# Designing a minibinder for a DUF1997 domain-containing protein

The target is a DUF1997 domain-containing protein from Parvularcula.

Target sequence: MADEQTPYENLRTAISAYGEAAMENFLRCRAFGHAVAVGLNGYLKAPQACVSLVPPDGPFNPAETYGDKAFSYDPARPIRLEPIAFGISVTVPNEEDSGSLWIRSAVMVEVKDERFEVMVANQPIVRVPLEFTGNLEPVYETLMAEFLRMFRKELADFGDPKYQNRIGFVPLLPEESE

Starting binder: SGKKIVEDKLEEAKDHPKAEELRQLAEYIKANADKMTPEQLIKKMKEAWSIAAEVFAPKNIAAFYTFMNGLIQWVQ

Predicted complex (target, then binder):
């Protein structure tokens, strides 16, 4: 007996295949984002953990742990097959003033042609194998280029309030006021 | 929380013949996610996708997606 599906069954099969692909894409991009955050800390050779995975835009606290909230992901809806965004924040403590400087860059990533395509602002697109262990250095270099560009632009755009979401200070007043 | 979503949906479907299989797979994935490569995790999540589609999707497609989103959250 031929195992033909009705048009409705064909549509349901296509919807399921799309959802499964969207789940796979999100899981790959999530693993990628966590690996970038961990690896960037080692790349910086910072004396302490200074890299946080944070939301890619909007207000954030560099000290907060966001988990999946750091990604462009809505748990109340089916996952779409689309590029996934996350934010990378670097925090540098101020030794003399008891505060911290933070900087954030958004990262957009998608799986295309069995590789990650990584977009950081207007930097050149970075392509990384799906097996990304040992292959993330170009991503770190791209993030550093963007962080350095942002500080250089902040120096040029002194006083422009629209850059507060990219570079800022975390005061220590609540912990120092104990 | 992802765990609570998964548990609530499995309780709603406890009468389905494959509900216990799905529960055991979800718990296995959560318990071992930090020891899996991304490819291993994706393979297991695709297995969960297939079983969850059988358990939930014939009657309630919204419950299917709610369960899978809950599992994704739980195994982060």
């Amino acid at each position: 007996m031929a195992d033909e599906q009705t048009p409705y069954e064909n549509l349901r099969t296509a919807i399921s295949a799309y959802g499964e692909a969207a789940m796979e894409n999100f899981l790959r991009c999530r693993a990628f984002g966590h690996a970038v955050a961990v690896g960037l800390n080692g790349y910086l050779k910072a004396p302490q953990a200074c890299v946080s995975l944070v939301p890619p835009d909007g207000p954030f606290n560099p000290a907060e742990t966001y988990g999946d909230k750091a990604f462009s992901y809505d748990p109340a809806r089916p996952i779409r097959l689309e590029p996934i965004a996350f934010g990378i924040s670097v925090t540098v403590p101020n030794e003399e003033d008891s505060g911290s400087l933070w900087i954030r860059s958004a990262v957009m990533v998608e799986v295309k042609d069995e590789r990650f395509e990584v977009m950081v602002a207007n930097q050149p697109i970075v392509r990384v194998p799906l097996e990304f262990t040992g292959n993330l250095e170009p991503v770190y270099e791209t993030l550093m280029a963007e962080f350095l560009r942002m500080f250089r632009k902040e120096l040029a755009d002194f006083g422009d309030p629209k850059y507060q979401n990219r570079i800022g200070f975390v005061p220590l007043l609540p912990e120092e006021s104990e | 929380s992802g765990k609570k979503i998964v548990e609530d949906k499995l309780e709603e479907a406890k009468d389905h013949p494959k509900a216990e299989e799905l529960r055991q797979l979800a718990e296995y994935i959560k318990a071992n996610a930090d020891k899996m490569t991304p490819e291993q995790l994706i393979k297991k999540m695709k297995e969960a996708w297939s079983i969850a589609a059988e358990v939930f999707a014939p009657k309630n497609i919204a419950a299917f997606y709610t369960f899978m989103n809950g599992l994704i959250q739980w195994v982060q």

All structures and outcomes here are computed rather than measured, with each change judged by how a structure prediction model scores the interface.

## Candidate 1

Q: What do the binder substitutions E39V, K46R and Q73M do?

A: The candidate scores far below the starting design. Originally, the binder's Glu39 and Lys46, on helix 3, form salt bridges with the target's Arg28 and Glu24, while Gln73, on helix 4, rests against target Pro75. Valine gives up a charge and arginine reshapes one, but the complex becomes too uncertain to show which change matters.

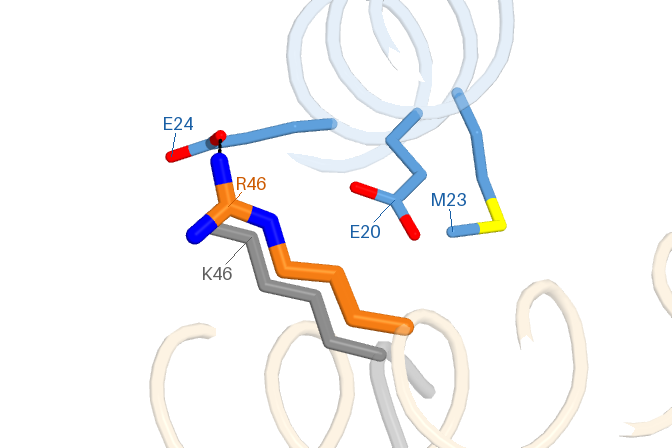
K46R beside target Glu20, Met23 and Glu24, with the old side chain gray, the new one orange and target residues blue. In every panel, a dashed line is a polar contact in that particular model; the text goes by what most predictions agree on, which may be fewer bonds.

## Candidate 2

Q: How does K46E fare together with Q76R?

A: It is predicted to bind much more weakly than the starting design, and the model cannot place it reliably. Lys46 lies against the target's Glu20 and Glu24, so a glutamate there probably meets repulsion. The binder's terminal Gln76 originally hydrogen-bonds to the backbone of target Asp68, and its replacement may also contribute.

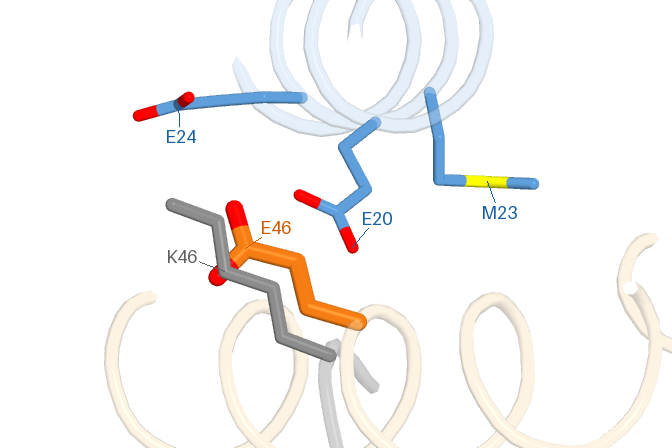
K46E with target Glu20, Met23 and Glu24.

## Candidate 3

Q: What follows from E39A, N69E and I72M?

A: The combination is predicted to be severely damaging. Ala39 loses the salt bridge to target Arg28. On helix 4, Asn69 hydrogen-bonds to the target's Tyr73, Pro75 and Arg77, whereas Glu69 merely leans on Pro75. Met72 keeps target Met23 and Arg30, trading Phe26 and Tyr73 for Leu27. The binder's Gln73 and Gln76 lose contacts too, so the polar interactions thin out broadly.

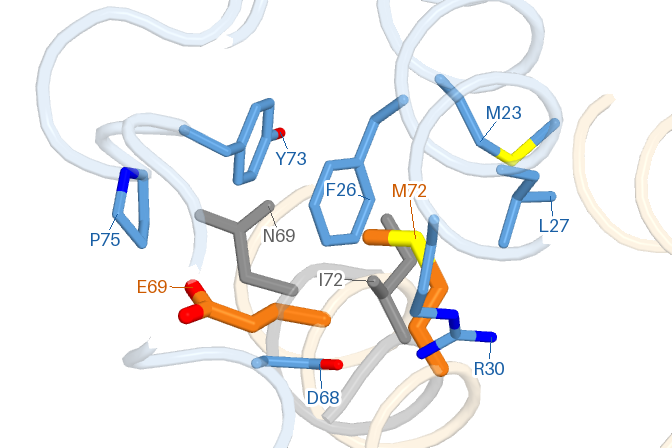
I72M and N69E amid target Met23, Phe26, Leu27, Arg30, Asp68, Tyr73 and Pro75.

## Candidate 4

Q: What is the effect of P38L with N69Q?

A: This candidate is predicted to bind more tightly than the starting design. On helix 3, Leu38 keeps proline's contact with target Ala31 and also reaches Arg28. Gln69 hydrogen-bonds to the target backbone at Pro75, Arg77 and now Ile79, although the bond to Tyr73 goes, as does binder Gln73's contact with Pro75. The longer reach of either side chain could explain the gain. Both are carried forward in the best design so far.

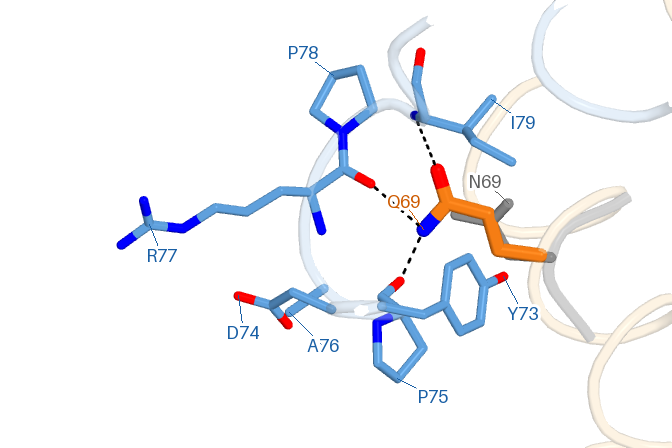
N69Q along the target loop from Tyr73 to Ile79.

## Candidate 5

Q: How does the design respond to K46G and V75N?

A: It becomes a poorer predicted binder than the best design so far, which remains candidate 4. Gly46 only grazes target Glu20 and Met23, and the salt bridge to Glu24 is gone. Asn75, on helix 4, gains a backbone hydrogen bond with target Arg30, which valine only brushes. That apparently does not offset losing the lysine and putting flexible glycine in a helix.

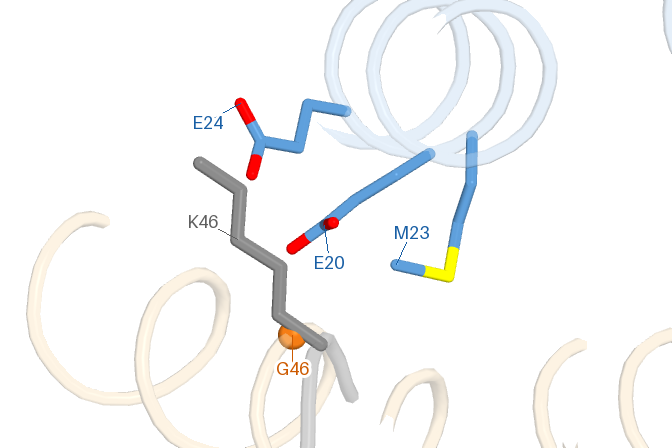
K46G near target Glu20, Met23 and Glu24.

## Candidate 6

Q: What happens with L38Q, E39D and I42L?

A: The result is far inferior to candidate 4 by the score, with no dependable binding arrangement. All three original residues meet the target's Arg28, and Ile42 also covers Glu24 and Leu27. Aspartate shortens the acid, leucine moves a branch and glutamine adds polarity, so together they may spoil the fit around that arginine.

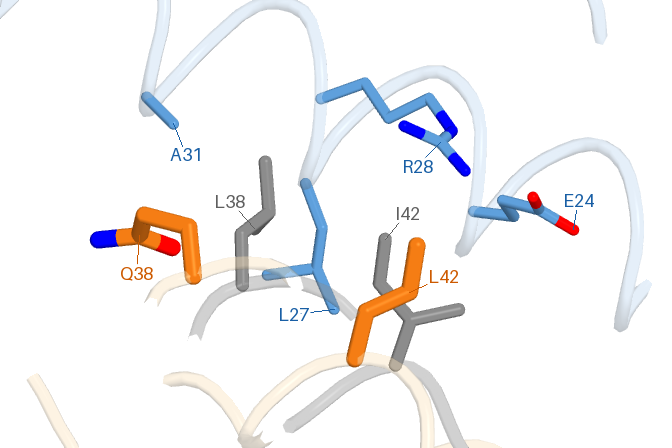
I42L and L38Q facing target Glu24, Leu27, Arg28 and Ala31.

## Candidate 7

Q: Where does pairing E39D with M45L lead?

A: This pair scores far below the best design so far. Met45, on helix 3, lies across the target's hydrophobic Met23 and Leu27. Leucine is shorter and less adaptable, and aspartate may struggle to reach target Arg28 as Glu39 does. The model settles on no clear complex, so both explanations are inferences.

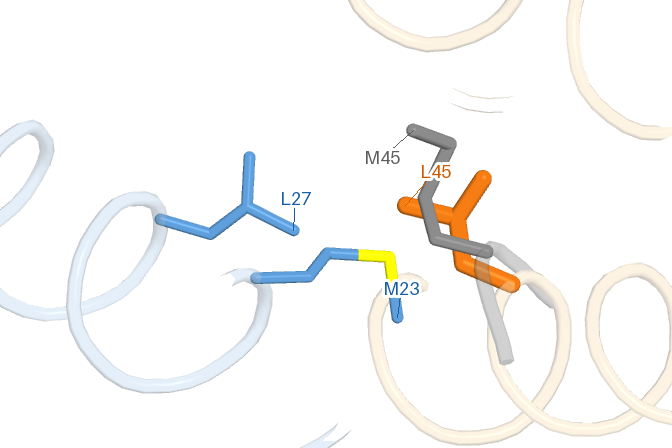
M45L opposite target Met23 and Leu27.

## Candidate 8

Q: What comes of L38I, E39D and I72G?

A: Predicted binding is much weaker than for candidate 4, and the binder's placement is uncertain. Glycine removes the side chain with which Ile72 covers target Met23 and Phe26, presumably leaving a hydrophobic gap. The other substitutions alter both the shape and the reach of residues meeting target Arg28.

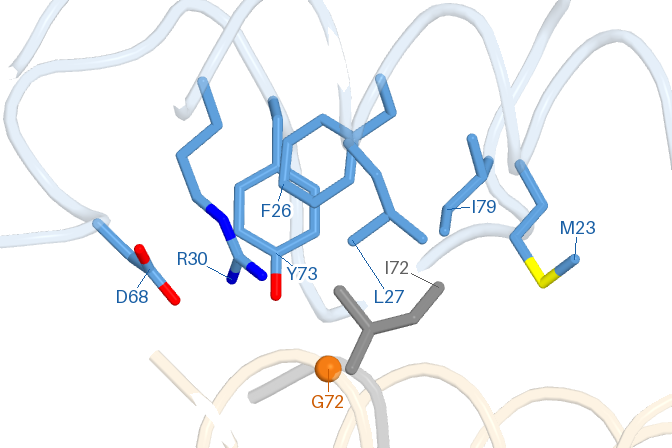
I72G among target Met23, Phe26, Leu27, Arg30, Asp68, Tyr73 and Ile79.

## Candidate 9

Q: And E39D combined with I72Q?

A: These substitutions are predicted to be highly damaging relative to the best design so far. No trustworthy complex emerges. Glutamine would bring a polar amide to the target's nonpolar Met23 and Phe26, where isoleucine is a natural match. Its effect cannot be separated from shortening Glu39, the partner of target Arg28.

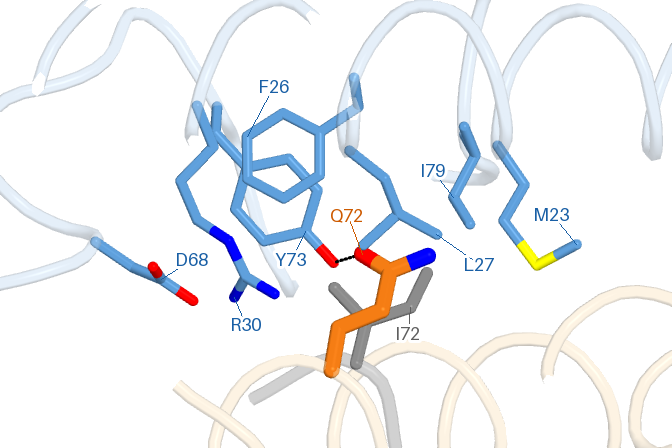
I72Q with target Met23, Phe26, Leu27, Arg30, Asp68, Tyr73 and Ile79.

## Candidate 10

Q: How do L38E, I42L and Q76M perform?

A: They make a much poorer predicted binder than candidate 4. Glu38 keeps target Ala31 but loses Arg28, despite their opposite charges, while Leu42 retains isoleucine's partners. Met76 abandons target Asp68 for Leu27 and Arg30.

Elsewhere, the binder gains contacts with target Arg12, Ile15 and Leu27, but Met45 loses Met23, Lys46 loses Glu20 and Trp49 loses its hydrogen bond to Ser16. This suggests that the binder shifts into a less favorable seat.

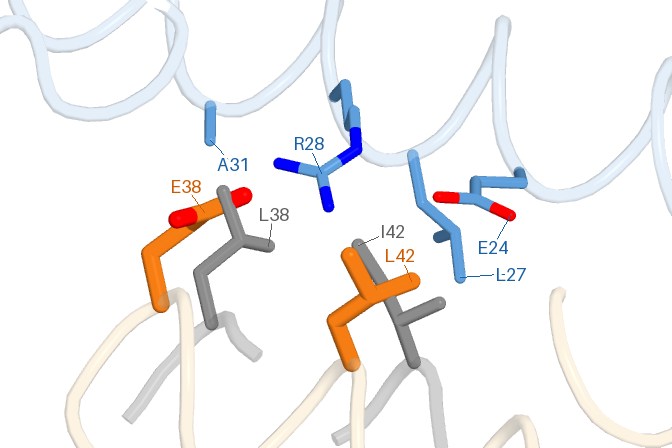
I42L and L38E beside target Glu24, Leu27, Arg28 and Ala31.

## Candidate 11

Q: What do I42Q, M45L and Q76D bring?

A: The candidate falls far below the best design so far in score, and its position on the target is unresolved. Ile42 and Met45 both cover target Leu27, a nonpolar contact that glutamine and a shorter leucine may disturb. Asp76 would also put a negative side chain where Gln76 meets the target's acidic Asp68.

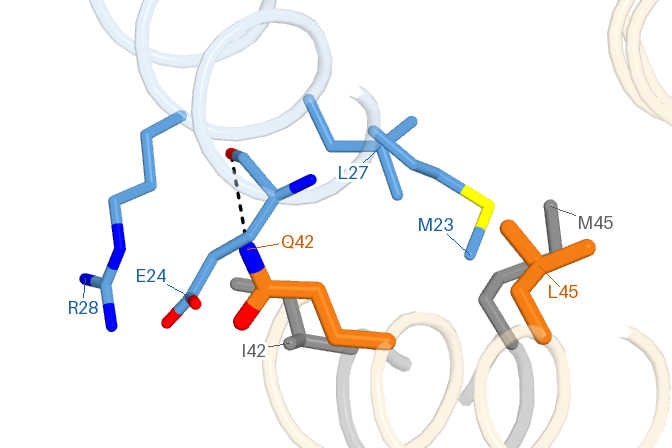
I42Q and M45L against target Met23, Glu24, Leu27 and Arg28.

## Candidate 12

Q: What is the outcome of L38Q with A53V?

A: The design is inferior to candidate 4 by the score. Gln38 keeps target Arg28 and hydrogen-bonds to the backbone of Leu27, but gives up Ala31. Val53, on helix 3, just skims target Ser16, where alanine makes no lasting contact. The binder's Gln69 gains packing against target Ile79 while losing its hydrogen bond to Pro75. These mixed exchanges do not clearly explain the decline.

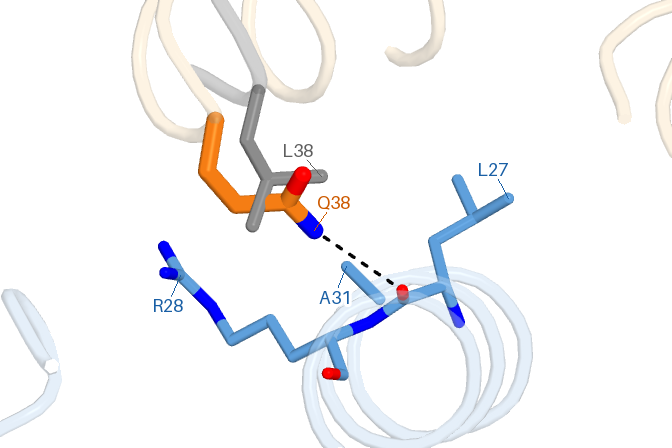
L38Q next to target Leu27, Arg28 and Ala31.

## Candidate 13

Q: How does E39H work alongside K46I?

A: It is predicted to bind far more weakly than the best design so far. Mostly neutral histidine and nonpolar isoleucine replace the charges that pair with target Arg28 and Glu24. Losing both salt bridges is a plausible cause, though the modelled complex is too unreliable to confirm it.

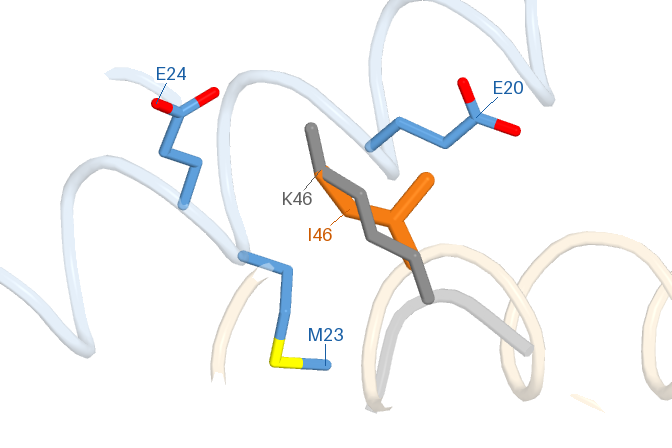
K46I facing target Glu20, Met23 and Glu24.

## Candidate 14

Q: What results from I42F and Q69N?

A: This is a far poorer predicted binder than candidate 4, with no well-defined placement. Asn69 would shorten the amide that reaches the target backbone at Pro75, Arg77 and Ile79. However, the starting design docks with asparagine there, which casts suspicion on Phe42. Its ring may crowd target Glu24, Leu27 and Arg28.

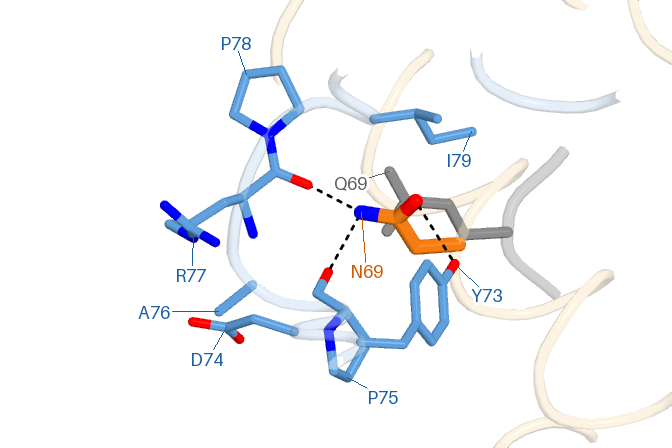
Q69N beside the target loop spanning Tyr73 to Ile79.

## Candidate 15

Q: What changes with L41F, F64L and I72M?

A: The candidate scores far above candidate 4. Phe41, on helix 3, reaches target Leu27, and Leu64, on helix 4, meets Ser16, where neither predecessor holds a contact. Met72 keeps target Met23 and exchanges Phe26 and the Arg30 hydrogen bond for Leu27. The binder's Ile61 and Tyr65 now engage target Ile15, while Leu38 and Lys46 lose some packing.

Broader nonpolar coverage of the target helix probably helps, but no substitution can take sole credit, and I72M also appears in the low-scoring candidate 3. All three are carried forward in the new best design so far.

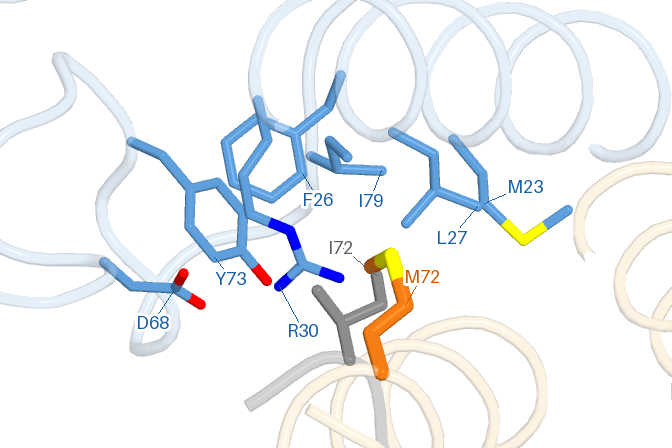
I72M surrounded by target Met23, Phe26, Leu27, Arg30, Asp68, Tyr73 and Ile79.

## Candidate 16

Q: What do K59D, Q69Y and Q76F do?

A: They are predicted to weaken binding relative to candidate 15. Tyr69 lies against target Pro75 and Ile79 but loses glutamine's hydrogen bonds to Tyr73 and the loop backbone. Phe76 leaves target Asp68 for Leu27 and Arg30, and binder Met72 loses Leu27. Asp59, on helix 3, only brushes target Arg12, where lysine has no stable partner. The lost hydrogen bonds are a likely cost.

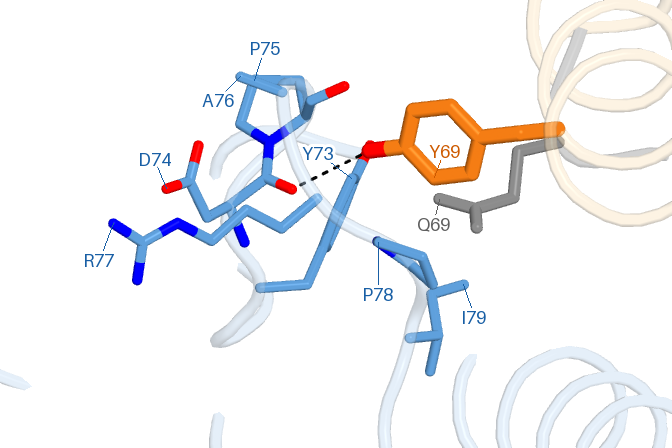
Q69Y along target residues Tyr73 to Ile79.

## The final design

Candidate 15 is the best overall. It carries P38L, L41F, F64L, N69Q and I72M, has a confidently modelled interface and is predicted to bind far more tightly than the starting design.

Final sequence: SGKKIVEDKLEEAKDHPKAEELRQLAEYIKANADKMTLEQFIKKMKEAWSIAAEVFAPKNIAALYTFMQGLMQWVQ

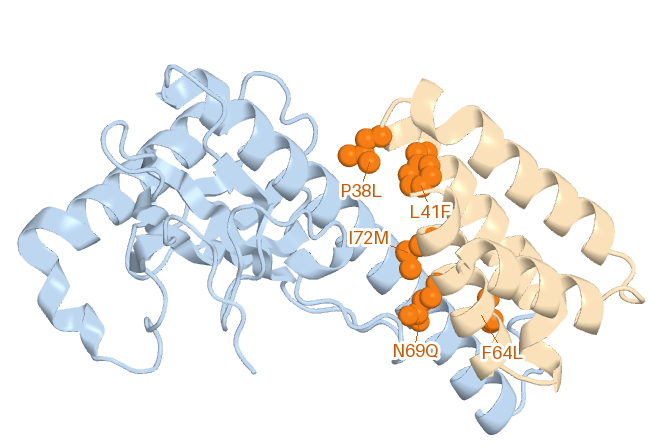
The final complex, with the target pale blue, the binder pale orange and side chains that differ from the start as orange spheres.

## What this target wants from a binder

The predictions favor a hydrophobic center. The binder's Phe41, Met45 and Met72 cover target Leu27, with both methionines and Trp49 also meeting Met23. Leu38 and Ile42 extend the packing toward target Ala31 and Arg28. Farther along the target helix, binder Ile61 and Tyr65 cover Ile15, Leu64 meets Ser16, and Trp49 hydrogen-bonds to that serine.

Beside this center, they favor complementary polar groups: binder Glu39 for target Arg28, and Lys46 for Glu24. Glutamine suits binder position 69, where its amide bonds with the target loop from Tyr73 to Ile79, and position 76, beside target Asp68.

Every candidate that replaces binder Glu39, Ile42, Met45, Lys46 or Gln76 scores lower, even with a similar side chain. So do those with glycine or glutamine at 72, glutamate or tyrosine at 69, or a polar residue at 38. Because these substitutions always come in groups, their individual costs remain uncertain. Overall, the predictions favor keeping the salt bridges and loop hydrogen bonds while extending nonpolar contact along the target helix.